Biochemist: The target is a nucleotidyltransferase domain-containing protein from Halomonadaceae, possibly just one domain of it: MATDTPEPRITLHPHHRRVWVKIGDTLLADTTRAIELRERGYQLRQYIPREDVRMDLLSRSETVTQCPFKGDASYFSFGDQADVAWSYEQPLEGMEVIEVKLAFNAEFAS

The starting design is a 67-residue minibinder: EKRYRFFINPYKDGNYLILAVELEEDEEPPSFEYDGKTWYAEDENTLYAEDDDGEIIATIKNGILIR

Backbone model:
Amino acid sequence: MATDTPEPRITLHPHHRRVWVKIGDTLLADTTRAIELRERGYQLRQYIPREDVRMDLLSRSETVTQCPFKGDASYFSFGDQADVAWSYEQPLEGMEVIEVKLAFNAEFAS
Amino acid sequence: EKRYRFFINPYKDGNYLILAVELEEDEEPPSFEYDGKTWYAEDENTLYAEDDDGEIIATIKNGILIR
């Protein structure tokens, strides 16, 4: 028996619950306008509008990664805390709602 | 009382990146699993882990590991 997979691999969910991000005692983001990205087999990710991110505290990294479903991710660092966030600045078709928003590298691993 | 789901990641010198998402009204209490331990929030600035016997074995206070 083969199981068909009718559900999309990635779904995108705007919401208005508060999301905040800190590293150490520094608040990097605080929003009520995140996009929650749900991807099969992966942790939930929050994509945060840059207006709600302390972009002045972040620096562009040389790190770039590729996702076949989202596009090329550009990375940002906070001082010597490397690559704490990423953004898809030219996302692939279907991912436009996360364009330029930041996701932060936080994990919930059991 | 504000309740959050937490996502955490260790960085340099005991600093943690902490991402908090406000819980929906029907969501579970704020405990979460990380690194094989159960973590709890005393408040939004204090997270602690317990071992299998209920002993506190780690605390993150204001985003910094202190045990």
């Amino acid at each position: 028996m083969a199981t068909d997979t009718p559900e999309p691999r990635i779904t995108l969910h705007p919401h208005h619950r508060r999301v905040w991000v800190k590293i150490g005692d520094t608040l990097l983001a605080d929003t009520t306008r995140a996009i929650e990205l749900r991807e099969r087999g992966y942790q939930l990710r929050q994509y945060i509008p840059r207006e709600d991110v302390r972009m002045d505290l972040l620096s562009r990294s040389e790190t770039v990664t590729q996702c076949p479903f989202k596009g090329d991710a550009s990375y940002f660092s906070f001082g010597d805390q490397a690559d704490v966030a990423w953004s898809y600045e030219q996302p692939l078709e279907g991912m436009e709602v996360i364009e330029v928003k930041l996701a932060f590298n936080a994990e919930f691993a059991s | 009382e504000k309740r959050y789901r937490f996502f955490i990641n260790p960085y340099k010198d005991g600093n943690y990146l902490i991402l908090a998402v406000e819980l929906e009204e029907d969501e579970e209490p704020p405990s979460f699993e990380y690194d094989g331990k159960t973590w709890y929030a005393e408040d939004e600035n204090t997270l602690y882990a317990e071992d299998d016997d209920g002993e506190i074995i780690a605390t993150i206070k204001n985003g910094i590991l202190i045990r």

Where do they meet?

Structural biologist: Every structure and outcome here is computed, and none has been confirmed by experiment. The binder's second strand pairs with the target backbone at Arg18, Trp20, Lys22 and Gly24. Its first strand runs along target residues Asn105 to Phe108.

Biochemist: Taking that design as the parent, what does the binder mutant E27R/F32Y do?

Structural biologist: Predicted binding is reduced. Binder loop residue 27 loses a marginal contact with target Arg17, while Tyr32, in the third strand, rests against target Phe108 as phenylalanine did. Contacts appear with target His15 and Arg18, but binder Leu19 leaves target Val19 and Gln46. That lost packing may matter, though neither mutation can be singled out.

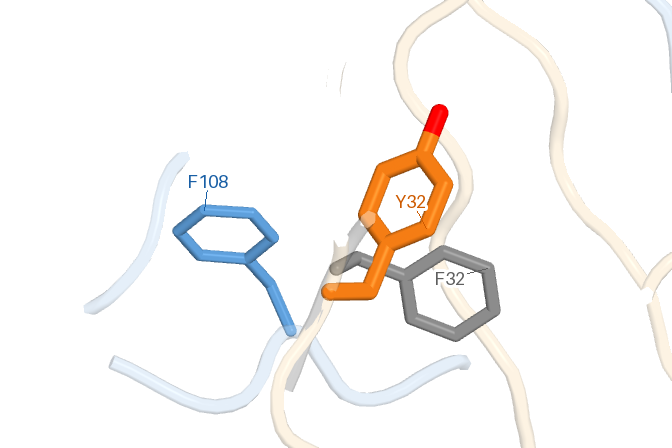
F32Y beside target Phe108, with the old side chain in gray, the new one in orange and the target in blue. In every panel, a dashed line is a polar contact in that particular model; the text goes by what most predictions agree on, which may be fewer bonds.

Biochemist: What about I8K/K12E, in the first strand?

Structural biologist: It is predicted to destabilize the complex greatly. Binder Lys8 keeps the backbone pairing with target Glu107, but residue 12 loses its backbone hydrogen bond to target Gln81. Binder Tyr4 and Tyr11 also lose hydrogen bonds. A glutamate may be unwelcome near the target's acidic Asp80 and Asp83.

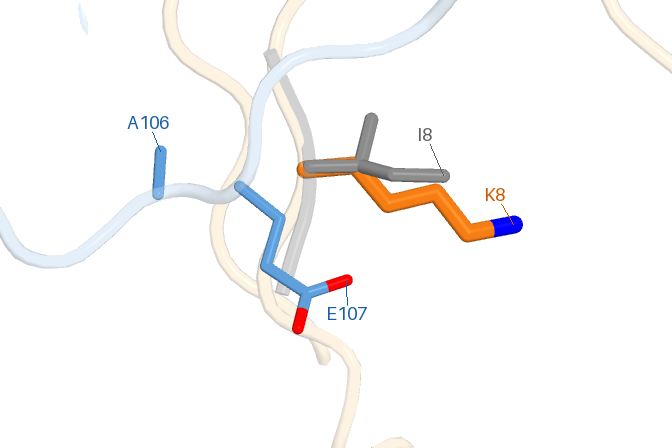
I8K with target Ala106 and Glu107.

Biochemist: And F32V/N62Y?

Structural biologist: This pair reduces predicted binding. Tyr62, in a binder loop, gains packing and a backbone hydrogen bond with target Asp25. The smaller Val32, however, only grazes target Phe108, so losing the ring may cost more than the loop gains.

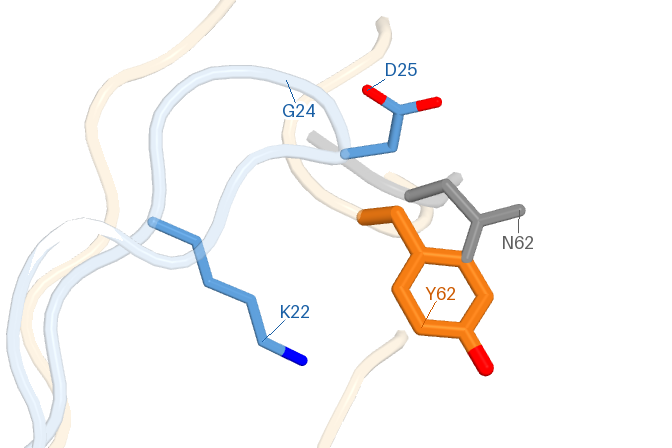
N62Y with target Lys22, Gly24 and Asp25.

Biochemist: How does L19D/I64P fare?

Structural biologist: Predicted binding is sharply reduced, and the binder can no longer be placed reliably. In the parent, second-strand Leu19 lies against target Val19, Val21 and Gln46, while seventh-strand Ile64 hardly reaches the target. Burying a charge among valines is costly, and proline disrupts strand hydrogen bonding, so either could be responsible.

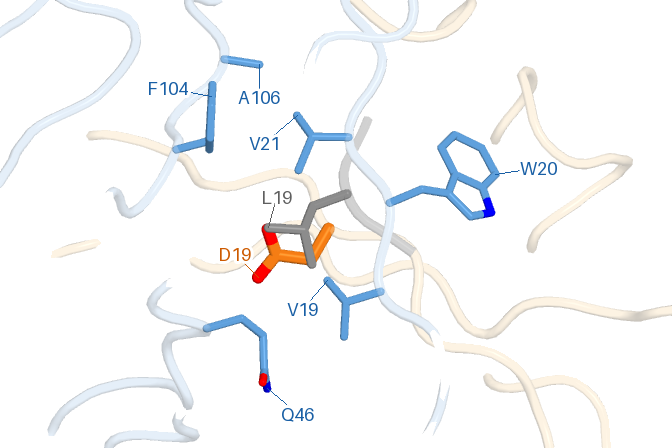
L19D with target Val19, Val21 and Gln46 among the surrounding residues.

Biochemist: What happens with N15T/G63A?

Structural biologist: Predicted binding is essentially unchanged, so the parent stays. Binder residue 15, in the second strand, loosens its contact with target Gly24, while Ala63 settles against that glycine from a loop. Binder Asp13 and Glu44 gain polar contacts as Phe7 and Tyr11 lose some packing, and these shifts may cancel.

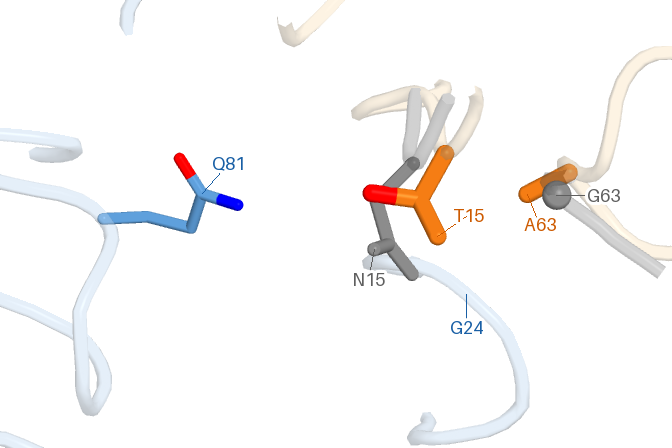
N15T and G63A with target Gly24 and Gln81.

Biochemist: And L17N/G63F?

Structural biologist: This mutant is predicted to destabilize the complex severely, leaving no trustworthy arrangement to inspect. The parent's Leu17 reaches from the second strand into a hydrophobic patch of target Val21, Ile23, Phe104 and Ala106. Polar asparagine probably suits it poorly, although a bulky ring replacing binder Gly63 near target Gly24 could also interfere.

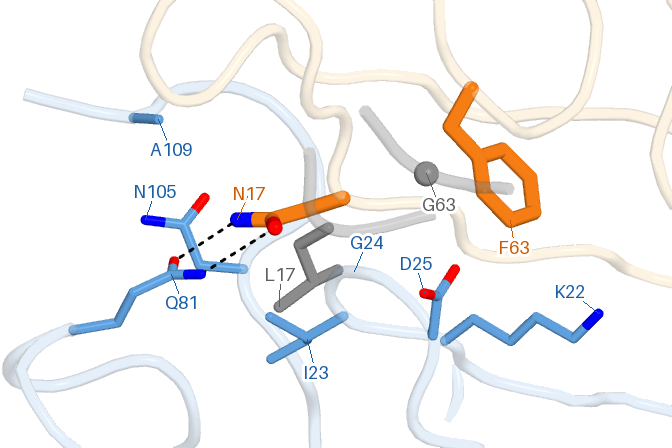
L17N and G63F with target residues including Ile23, Gly24 and Asn105.

Biochemist: What does F7Y/Y16V do?

Structural biologist: Predicted binding is improved, and this mutant becomes the parent. Binder Tyr7 covers target Ala106, Glu107 and Phe108 as phenylalanine did, and Val16 keeps the backbone pairing with target Gly24. Binder Asp13 gains a hydrogen bond to target Gln81, while binder Tyr11 and Lys12 lose contacts. That doesn't explain the gain, though valine's preference for strands might contribute.

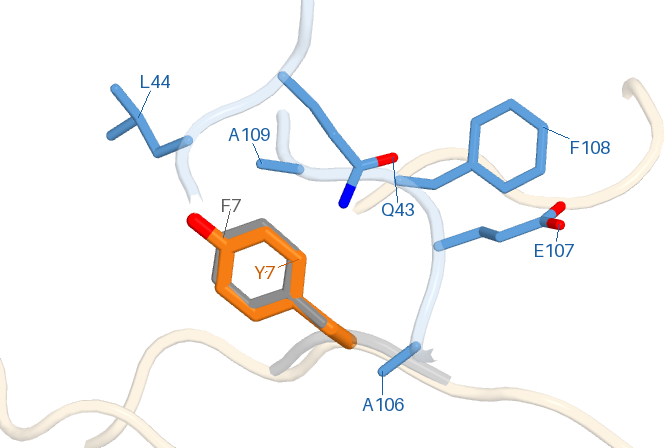
F7Y with target residues including Ala106, Glu107 and Phe108.

Biochemist: On that parent, what about D13L/Y34I?

Structural biologist: Predicted binding is reduced. Leucine in the binder loop cannot make Asp13's hydrogen bond to target Gln81, and binder Tyr11 comes away from target Ile23 and Gln81. Those losses may outweigh new hydrogen bonds from binder Asn15 and Asn45. Third-strand residue 34 only skims the target, before and after.

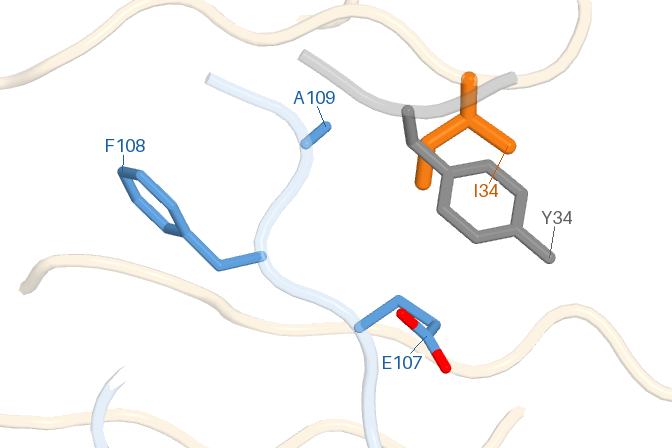
Y34I with target Glu107, Phe108 and Ala109.

Biochemist: And Y34W/G63Q?

Structural biologist: It leaves predicted binding about the same and is not carried forward. Binder Gln63 now lies against target Lys22 and Gly24, whereas Trp34 loses tyrosine's faint contact with target Glu107. With other contacts both gained and lost, the extra loop packing brings no evident net benefit.

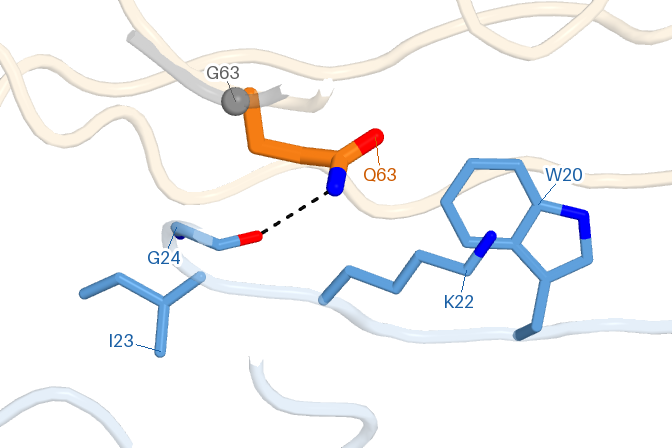
G63Q with target Trp20, Lys22, Ile23 and Gly24.

Biochemist: How about V21Y/Y34M?

Structural biologist: The pair is predicted to destabilize the complex. Binder Tyr21, in the second strand, keeps valine's contacts with target Val19 and Gln46 and adds His15, while binder Met34 finds no lasting partner. Binder Tyr7 loses target Phe108, and binder Glu22 loses a backbone hydrogen bond to target Arg17. The larger ring may be nudging the strands out of position.

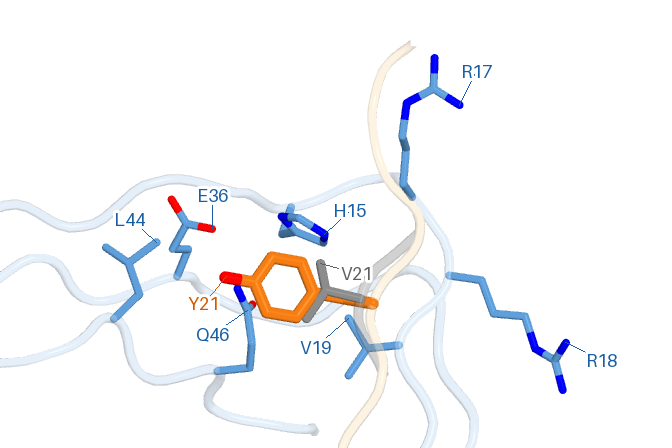
V21Y with target residues including His15, Val19 and Gln46.

Biochemist: What comes of L17Q/N62Y?

Structural biologist: Predicted binding is reduced. Binder Gln17 still touches target Ile23 and hydrogen-bonds to the backbone of Asn105, but gives up Val21, Phe104 and Ala106. The binder's first strand also loses hydrogen bonds to target Asn105 and Glu107, and binder Tyr62 stays peripheral. As with asparagine, an amide seems a poor substitute for leucine in this patch.

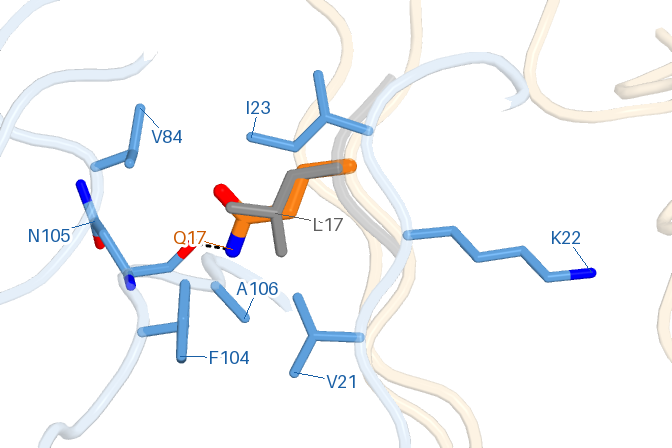
L17Q with target residues including Val21, Ile23, Phe104 and Asn105.

Biochemist: And Y7F/V16T?

Structural biologist: Here predicted binding is greatly reduced. Binder Phe7 keeps tyrosine's partners and adds target Gln43, and binder Thr16 still pairs with target Gly24, so the local contacts don't explain it. Further off, binder Tyr11, Asp13 and Glu22 lose contacts. Since Phe7 merely restores the starting residue, so large a drop casts suspicion on Thr16. Threonine also favors strands, so valine's nonpolar character may matter.

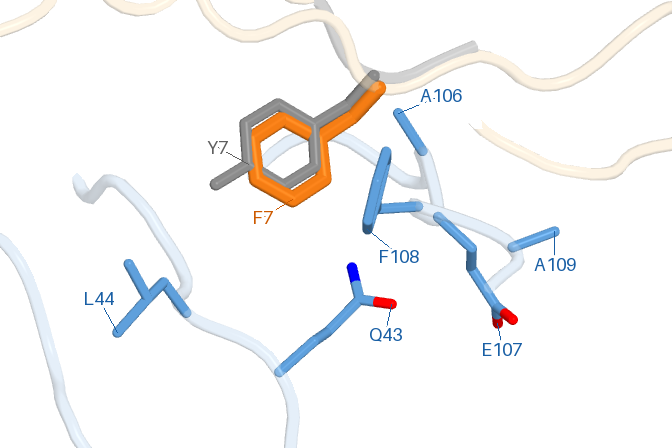
Y7F with target residues including Gln43, Ala106, Glu107 and Phe108.

Biochemist: What does I8L/P29Y do?

Structural biologist: It is predicted to stabilize the complex, and both mutations pass into the parent. Binder Leu8 retains the backbone pairing with target Glu107, and loop residue 29 has no consistent target contact on either side of this comparison. Binder Asn45 gains a hydrogen bond to target Lys22, but the mutated positions offer no direct explanation.

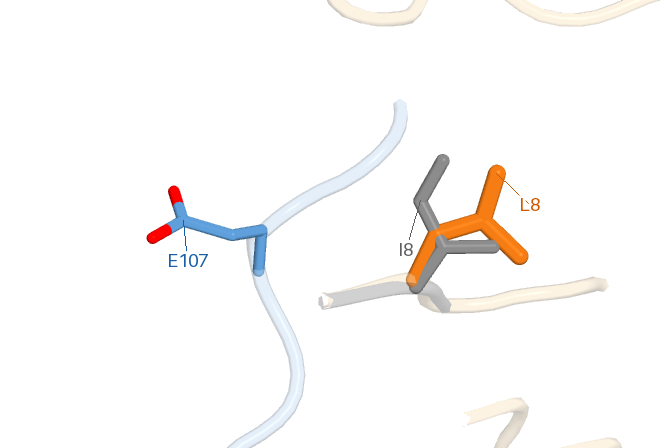
I8L with target Glu107.

Biochemist: And L8Y/E24H?

Structural biologist: Predicted binding is strongly reduced. Binder Tyr8 preserves the backbone bond to target Glu107. In the loop after the binder's second strand, His24 still leans on target Arg17 but lacks glutamate's salt bridge. Losing that charge pair is a plausible cause, though the bulk of Tyr8 may contribute.

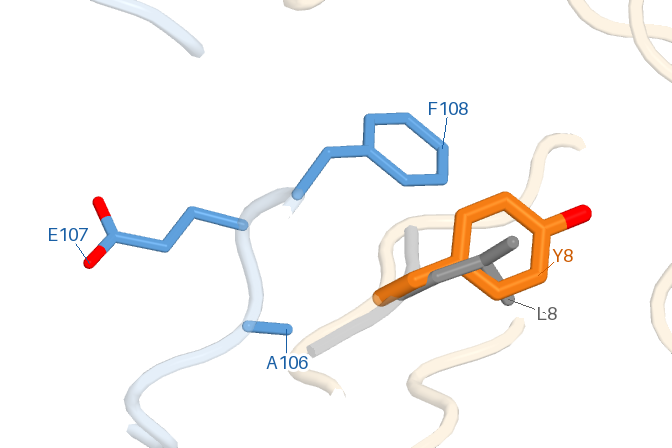
L8Y with target Ala106, Glu107 and Phe108.

Biochemist: How does N9Q/Y34F fare?

Structural biologist: It improves predicted binding and becomes the parent. Binder residue 9 trades a hydrogen bond to the backbone of target Asn105 for packing against Ala106, while binder Phe34 makes no persistent contact. Binder Phe6 now pairs with the backbone of target Ala109, and binder Arg5 meets target Phe108, despite nearing the like-charged target Arg17. The longer strand pairing may explain the gain, but neither mutation can take sole credit.

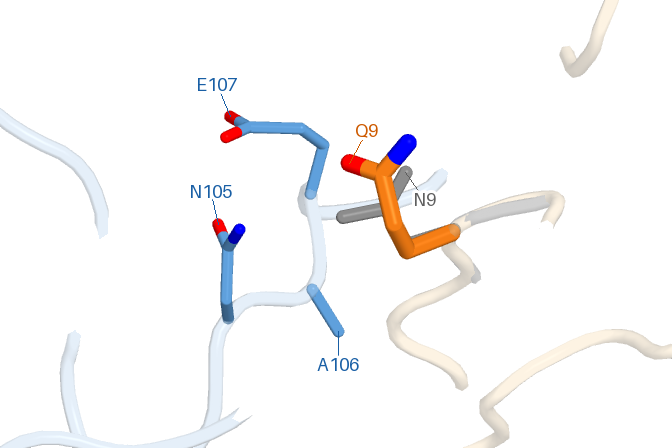
N9Q with target Asn105, Ala106 and Glu107.

Biochemist: What about Y11T/N62Q?

Structural biologist: These mutations are predicted to destabilize the complex. Binder Tyr11 spans target Ile23, Gln81 and Val84, whereas threonine reaches only Gln81. Binder Gln62 adds a backbone bond to target Asp25, but the pairing with target Ala109 disappears. Threonine is probably too short to replace the ring.

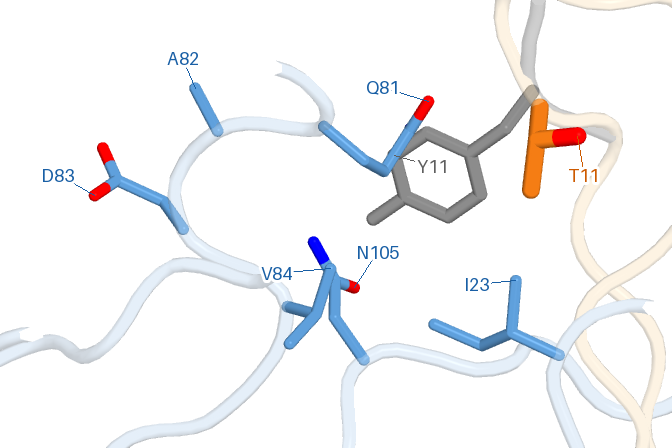
Y11T with target residues including Ile23, Gln81 and Val84.

Biochemist: And Q9E/G63S?

Structural biologist: Predicted binding is reduced. Binder Glu9 loses the packing on target Ala106, and the pairing with target Ala109 again goes. Binder Ser63 gains contacts with target Ile23 and Gly24, including a hydrogen bond, apparently without compensating. Repulsion from target Glu107 may be unsettling the binder's first strand.

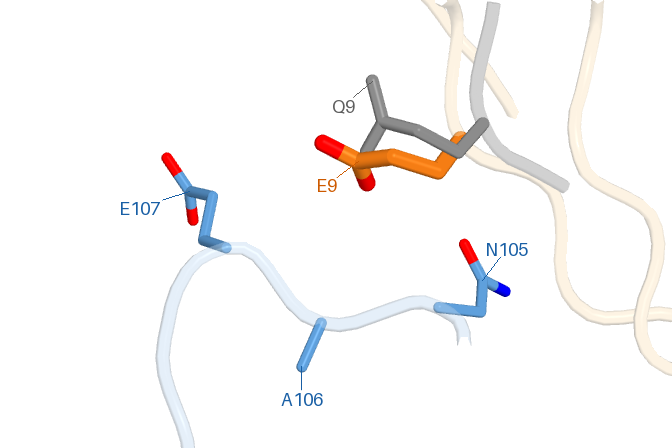
Q9E with target Asn105, Ala106 and Glu107.

Biochemist: Which design comes out best overall?

Structural biologist: The one carrying F7Y/I8L/N9Q/Y16V/P29Y/Y34F: EKRYRFYLQPYKDGNVLILAVELEEDEEYPSFEFDGKTWYAEDENTLYAEDDDGEIIATIKNGILIR

Its predicted binding is greatly improved over the start, and its interface is modelled with confidence. In this model, binder Leu8 also touches target Ala109, and binder Tyr29 rests on target Phe108 and hydrogen-bonds to the Ala109 backbone, contacts not evident when those mutations enter.

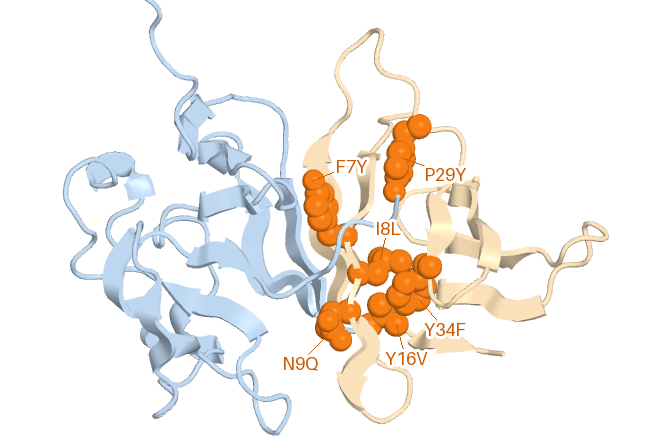
The whole final complex, with the target pale blue, the binder pale orange and side chains that differ from the start as orange spheres.

Biochemist: So what does this target want from a binder?

Structural biologist: The predictions favor two paired binder strands, one along target Arg18 to Gly24 and the other along Glu107 to Ala109. Binder Leu17 and Leu19 supply nonpolar packing over target Val19, Val21 and Ile23, with a compact valine at binder position 21. Aromatic rings suit binder position 7, against target Ala106 to Phe108, position 11, against target Ile23 and Val84, and position 32. The favored binder also has Leu8, a neutral Gln9, Val16, Tyr29 and Phe34, and keeps Glu24 and Glu44 near the target's basic Arg17, Arg18 and Lys22.

Because the mutations come in pairs, preferences at single positions remain inferences. With that caution, the predictions disfavor polar residues at binder positions 17 and 19, acids at 9 and 12, threonine at 11 or 16, and lysine or tyrosine at 8. Extra contacts from binder loop positions 62 and 63 bring no predicted gain in these mutants, so keeping the strand pairing and its hydrophobic packing comes first.